The target is a GNAT family N-acetyltransferase from Actinomycetes.

Target sequence: MSYDLQAVIADGDALRDAARDLPAARLASIGQGLSLMPMTDALFDSVADGSPVGTLGFWRLPGGFEKTLAAWSVGGPVAYVEAEYFGGVGEQRAAVWNGGGIVLGPLHVEEGQPFPPAGSPISQALRQLGAVPSAGEDEFSAVGLDRHRHGEAWIA

Starting minibinder sequence: HKTRAGRHERKKQFPVKKVEAALQLTITQFQDIVAAGIDLGNLPEDFVDLLDDQRSDSAEWRAEFPGDPQIEEKVEALLGFNDYVDAVSN

This is the structural model for those sequences.
Amino acid sequence: MSYDLQAVIADGDALRDAARDLPAARLASIGQGLSLMPMTDALFDSVADGSPVGTLGFWRLPGGFEKTLAAWSVGGPVAYVEAEYFGGVGEQRAAVWNGGGIVLGPLHVEEGQPFPPAGSPISQALRQLGAVPSAGEDEFSAVGLDRHRHGEAWIA
Amino acid sequence: HKTRAGRHERKKQFPVKKVEAALQLTITQFQDIVAAGIDLGNLPEDFVDLLDDQRSDSAEWRAEFPGDPQIEEKVEALLGFNDYVDAVSN
Repeated sequence: MSYDLQAVIADGDALRDAARDLPAARLASIGQGLSLMPMTDALFDSVADGSPVGTLGFWRLPGGFEKTLAAWSVGGPVAYVEAEYFGGVGEQRAAVWNGGGIVLGPLHVEEGQPFPPAGSPISQALRQLGAVPSAGEDEFSAVGLDRHRHGEAWIA
Repeated sequence: HKTRAGRHERKKQFPVKKVEAALQLTITQFQDIVAAGIDLGNLPEDFVDLLDDQRSDSAEWRAEFPGDPQIEEKVEALLGFNDYVDAVSN
């Protein structure tokens, strides 16, 4: 049940274009044309502006990086998501930028709380990115975010 | 650098806080089981699953944070409570 992910998610072509100026960024393809950019220590160090973490309630979103995400979103939706679970406790957080502003969130749900009718924070963010689940699954499963359980594994 | 140091401290403290919260959840659920008069020889499946998940997750985090005394201390406390529950349920 342990799971940890802190990552930018967006259309694969859009994210590749955004990463051209970020040598520390690494991308992993996931389903339905989306890509994942894990917030590694190297990426964090390259994009943080020196202000404290904790922006929008996220625990690992670098200070100032929300402005970069907003800028990247001028051409289409860009999500930042966190999921942290251990031993029956945990949480999800998600936000989506589009057109230079927040269009979803920040959303937060702790383990043990029911997901809202709209789904988990991460499933809602993936829906904003155009993910379409099959019957009986959610967007998280539909794009294969269960393929790895820890952020560094995505880019190994 | 201040940002790097702050991020490093938060990274370490977040896992410690999760293990602490897991222990508190487990204690609370066990107290509720006892208060409800549930037979300790027949614990609810979701509580048994919680204990099993905690053992598995503890093994993963020991591998991820090897030699970290704060993580090890909290994992030992969690697994100690798991062992206590096993002892009183048998």

All structures and binding outcomes here are computed predictions, not measurements.

Binder F14, in helix 1, rests against target W59 and E84. What is the predicted binding consequence of F14R?

Result: Improvement. Arginine keeps that packing and adds salt bridges to target E84 and E91, so a long, positive side chain probably suits this acidic patch. Binder K18 also pairs with target E84, while binder K11 loses its bridge to target D41. This variant becomes the current lead.

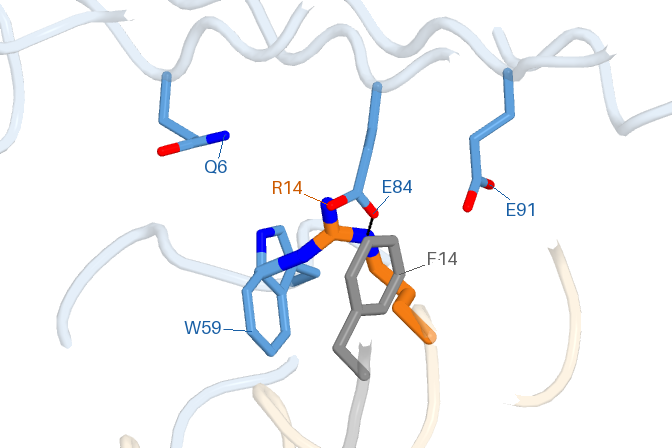
F14R beside target W59, E84 and E91, with the old side chain gray, the new one orange and target residues blue. Each close-up shows one of several predicted models, with close polar atoms joined by dashes; the text counts only contacts that most of the models share.

Binder W61, in helix 2, lies against target E84 and F86. Is W61G predicted to be a better binder, a worse binder, or equivalent?

Result: A far worse binder in the prediction. The variant cannot be placed reliably on the target, so its contacts are unknown. Glycine probably leaves a gap beside target F86 and may also weaken the helix.

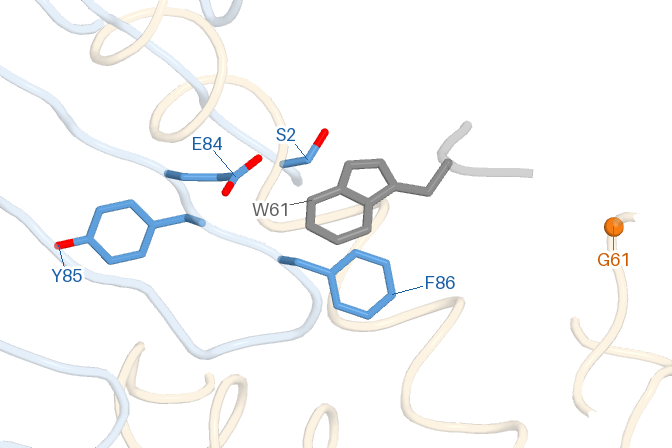
W61G laid onto the earlier design's pose, near target S2, E84, Y85 and F86.

Binder L78, in helix 3, also touches target F86. How would you characterise the impact of L78A on the bound state?

Result: The modelled bound state is destabilised. Alanine makes no lasting target contact and is probably too short to reach F86. Packing shifts elsewhere too, with binder A21 and L25 losing target V89 and G88 respectively. The current lead keeps L78.

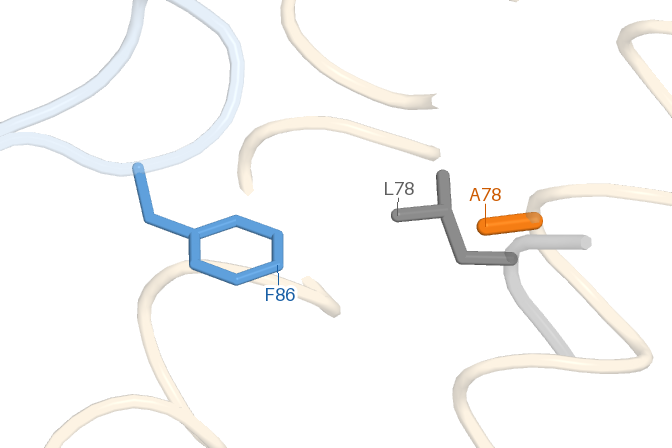
L78A beside target F86.

Would W61L, replacing the binder tryptophan that meets target E84 and F86, bind better or worse than the current lead?

Result: Far better, the model predicts. Leucine retains target F86 but gives up E84. Binder E60 gains a salt bridge to target R149, and binder K18 loses its bridge to target E84. Taken with the glycine variant, this suggests that the site needs a hydrophobic side chain but fits a compact one more easily. W61L is carried forward.

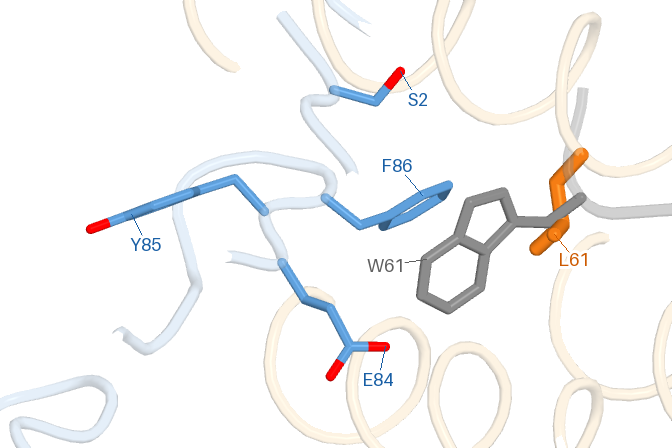
W61L with target S2, E84, Y85 and F86.

Binder K2, in the N-terminal loop, only grazes target D45. In the computational model, does K2E tighten or loosen the complex?

Result: It tightens the modelled complex. Glutamate merely brushes target F44 and V53, so direct contacts do not explain the gain. A negative charge may favor the start of the arginine-rich first helix. K2E joins the current lead.

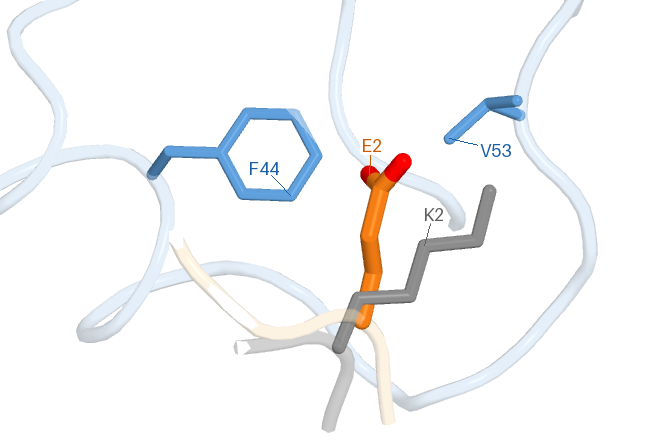
K2E near target F44 and V53.

Binder T28, in helix 1, has no consistent contact with the target. Does T28S improve or worsen binding?

Result: Neither; it is predicted to be neutral. Serine also stays clear of the target, which probably makes the lost methyl group unimportant. Binder K18 gains contacts with target E84, F86 and V89 without evident benefit, and the current lead stands.

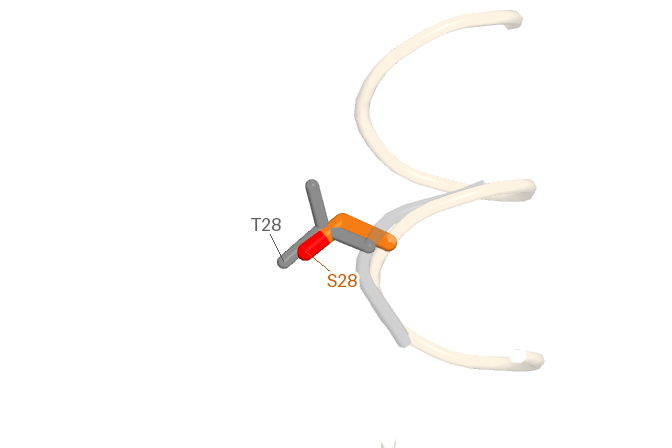
T28S, with no target residue close enough to draw.

Binder E2 lightly touches target F44 and V53 from its loop. What verdict describes the predicted binding consequence of E2V?

Result: Decline. Valine only skims target F44. Binder K18 gains target V89 but loses its salt bridge to target E111, and binder R10 parts from target V53. Since glutamate outperforms both lysine and valine, its charge may help indirectly. E2 stays.

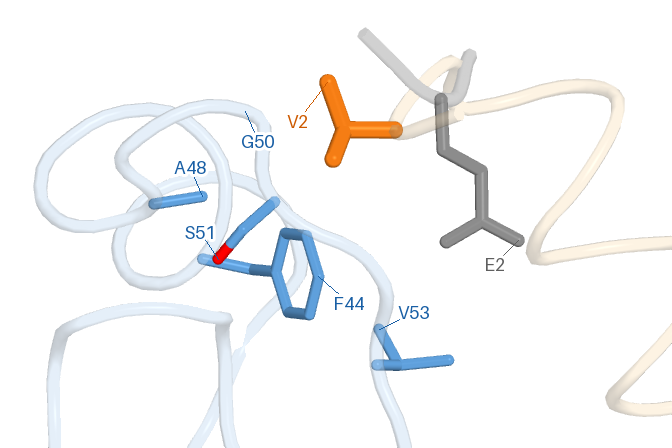
E2V near target F44, G50 and V53.

Binder R7, in helix 1, forms salt bridges with target D41 and D45, leans on F44 and sits near the like-charged target R60. Is R7F a better binder, a worse binder, or equivalent?

Result: A much worse binder, as modelled. Phenylalanine contacts target F44 and R60 but cannot pair with the aspartates, and binder K11 switches its salt bridge from target D4 to D41. Aromatic packing apparently cannot replace the lost charge pairing, so R7 is retained.

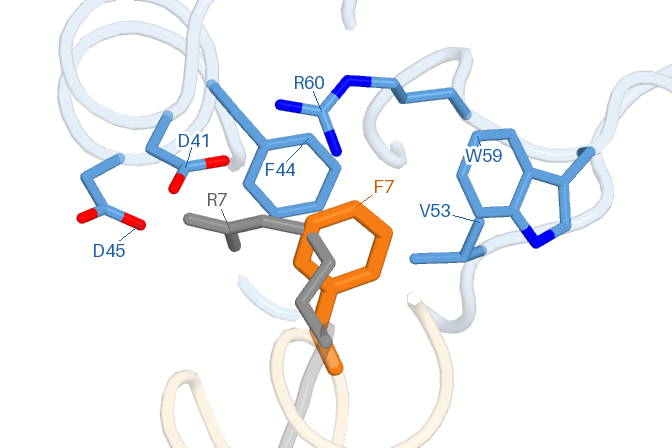
R7F among target D41, F44, D45 and R60.

Neither P15 nor T28, both in binder helix 1, holds a steady contact with the target. How does P15M+T28S affect the bound state?

Result: The predicted bound state is stabilised. Methionine reaches target E84 and F86, while serine remains out of contact. Binder K11 and K18 also engage target E84. Because T28S alone is neutral, P15M is the likely contributor, adding packing and perhaps relieving proline's strain on the helix. Both mutations are carried forward.

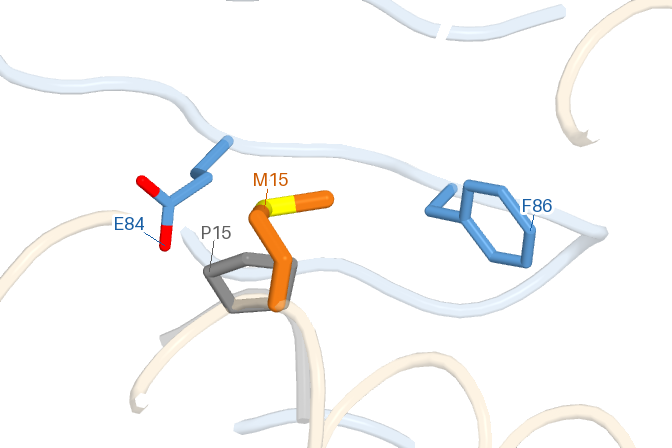
P15M beside target E84 and F86.

Binder A21, in helix 1, sits against target V89. Would A21L bind better or worse than the current lead?

Result: Neither; predicted binding is about the same. Leucine keeps target V89 and reaches E111, but a charged neighbor probably offers little to a hydrophobic side chain. The current lead keeps alanine.

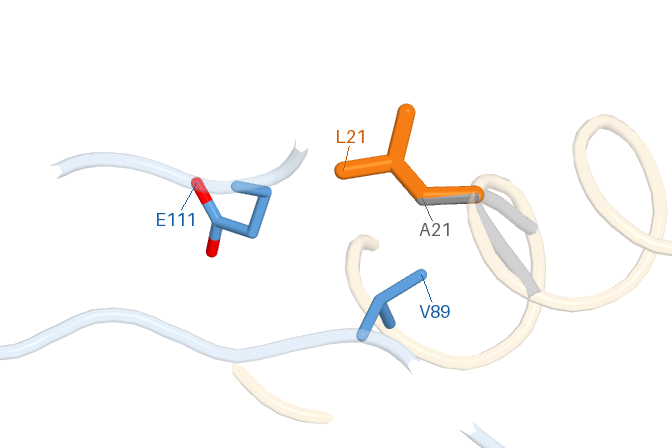
A21L with target V89 and E111.

Binder D53, in helix 2, touches target M1 and hydrogen-bonds to its backbone. In the model, does D53E tighten or loosen the complex?

Result: Neither; the modelled complex is essentially unchanged. Glutamate makes the same contacts, suggesting that the target's chain end accommodates either length. The mutation is not kept.

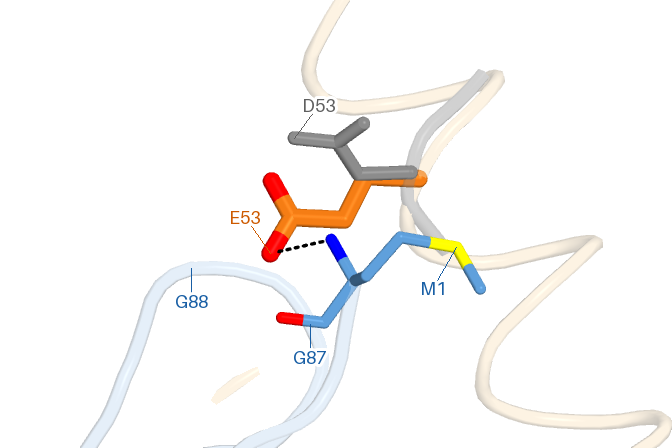
D53E near target M1, G87 and G88.

Binder L50, in helix 2, grazes target G87 and G88, while binder L78 rests on target F86. Can you tell whether L50F+L78F improves or worsens binding?

Result: It worsens predicted binding. Binder F50 settles against target G87 and binder F78 still meets target F86, but binder D53 loses its hydrogen bond to target M1. The extra bulk may crowd this region, though neither mutation can be blamed individually. Both leucines stay.

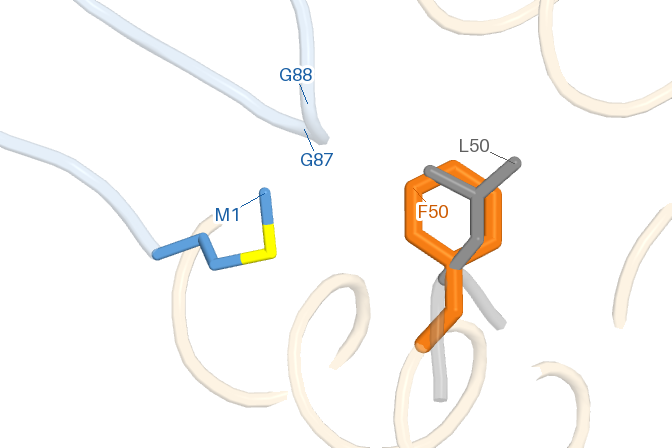
L50F near target M1, G87 and G88.

Binder E60, in helix 2, hydrogen-bonds to target S2 and H150 and forms a salt bridge with target R149. What is the predicted binding consequence of E60R?

Result: None. Arginine keeps a hydrogen bond to target H150, packs against it, and pairs with target E152 in place of R149. The new contacts may offset the lost ones, or the position may simply matter little. The current lead is unchanged.

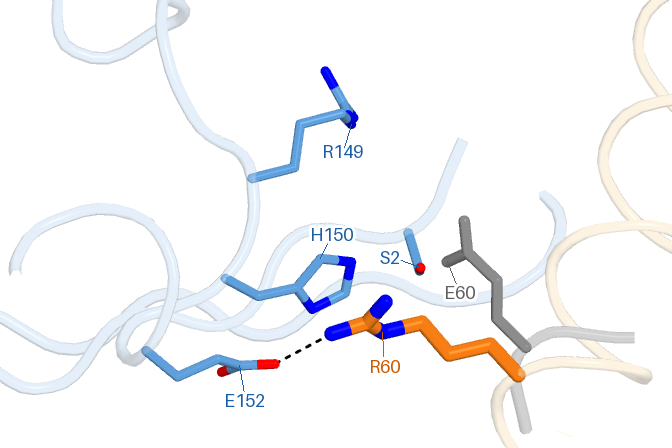
E60R with target S2, R149, H150 and E152.

In helix 2, binder D57 contacts target M1, S2 and F86 and hydrogen-bonds to the backbone of S2 and G87, while binder S58 scarcely reaches target F86. Does D57P+S58R give a better, worse or equivalent binder?

Result: A far worse binder, by prediction, and it is set aside. Proline still touches target S2 and F86 but loses the hydrogen bonds, and arginine remains marginal. Binder K11 and M15 also lose their packing against target E84. Lost bonds and a helix distorted by proline are plausible causes, but the mutations are not tested separately.

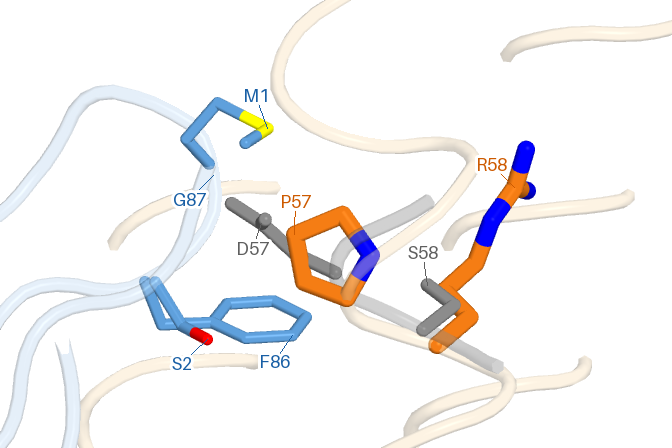
D57P+S58R beside target M1, S2, F86 and G87.

Binder L78 meets target F86 from helix 3. How would you characterise the impact of L78Y on the bound state?

Result: The computed bound state is strongly destabilised. Tyrosine still contacts target F86, while binder A21 loses target V89, a small change for so large a drop. With alanine also worse, the site probably calls for leucine's size and shape, and may not accommodate a ring with a polar hydroxyl. L78 remains.

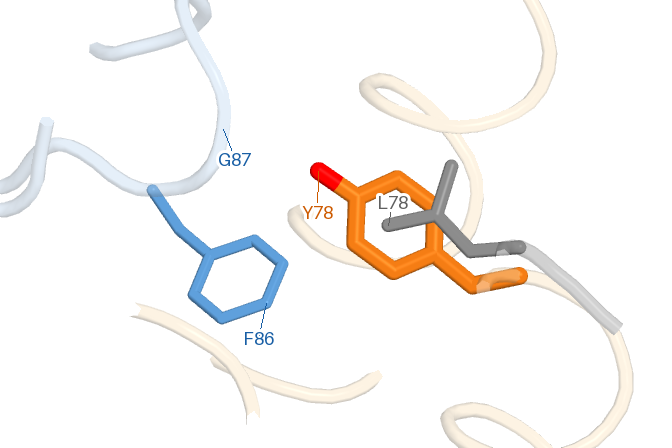
L78Y beside target F86 and G87.

Binder E60 has polar contacts with target S2, R149 and H150. Would E60D bind better or worse than the current lead?

Result: Neither; binding is expected to be similar. The shorter aspartate loses those bonds and only brushes target S2. Together with the arginine variant, this suggests that they contribute little. E60 is kept.

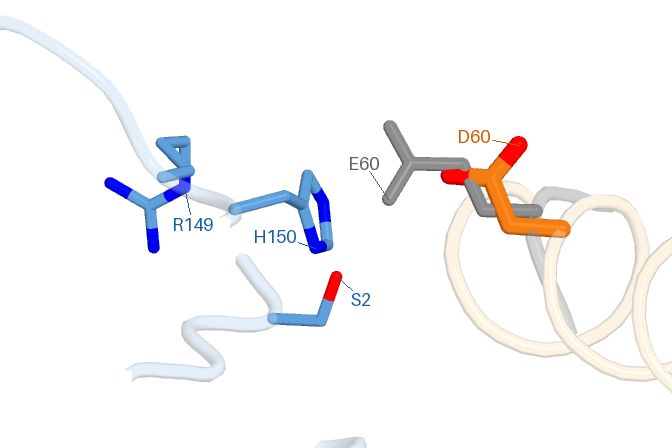
E60D near target S2, R149 and H150.

Binder R4, in helix 1, lies against target D41 and forms a salt bridge with target D45. Does R4Q tighten or loosen the modelled complex?

Result: Neither; predicted binding hardly changes. Glutamine keeps the D41 contact but loses the bridge. Binder R7 adds packing against target D41 and may be enough to hold this acidic patch. The current lead stands.

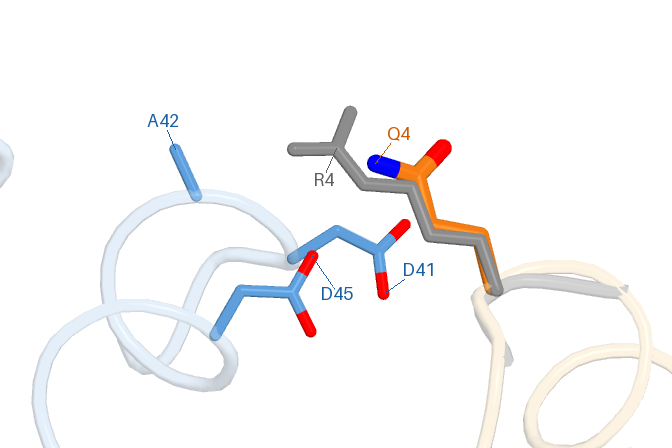
R4Q with target D41, A42 and D45.

The best design overall carries K2E+F14R+P15M+T28S+W61L. It is predicted to bind far better than the starting design, and its interface is modelled with confidence.

Final sequence: HETRAGRHERKKQRMVKKVEAALQLTISQFQDIVAAGIDLGNLPEDFVDLLDDQRSDSAELRAEFPGDPQIEEKVEALLGFNDYVDAVSN

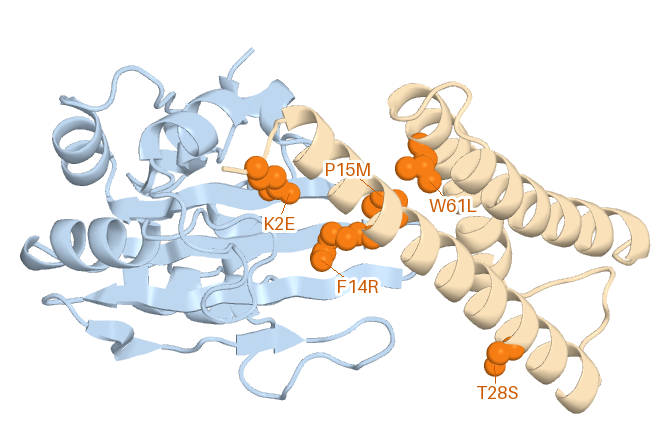
The whole final complex, with the target pale blue, the binder pale orange and side chains that differ from the start as orange spheres.

The predictions favor a closely fitted hydrophobic surface around target F86, formed by binder M15, V19, A22, L61 and L78. Leucine is the best residue tried at 61 and 78, and methionine appears preferable to proline at 15. Alongside, binder D53, Q54 and D57 hydrogen-bond to the target backbone at its N-terminus and G87.

They also favor long, positive side chains facing the target's acids: binder R7 against target D41 and D45, and binder R14 against target E84 and E91. Glutamate is preferred at binder position 2 despite little direct contact, while positions 4, 21, 28, 53 and 60 tolerate the substitutions tried.

The modelled outcomes argue against glycine or tryptophan at binder position 61, alanine or tyrosine at 78, phenylalanine at 7, and the pairs L50F+L78F and D57P+S58R.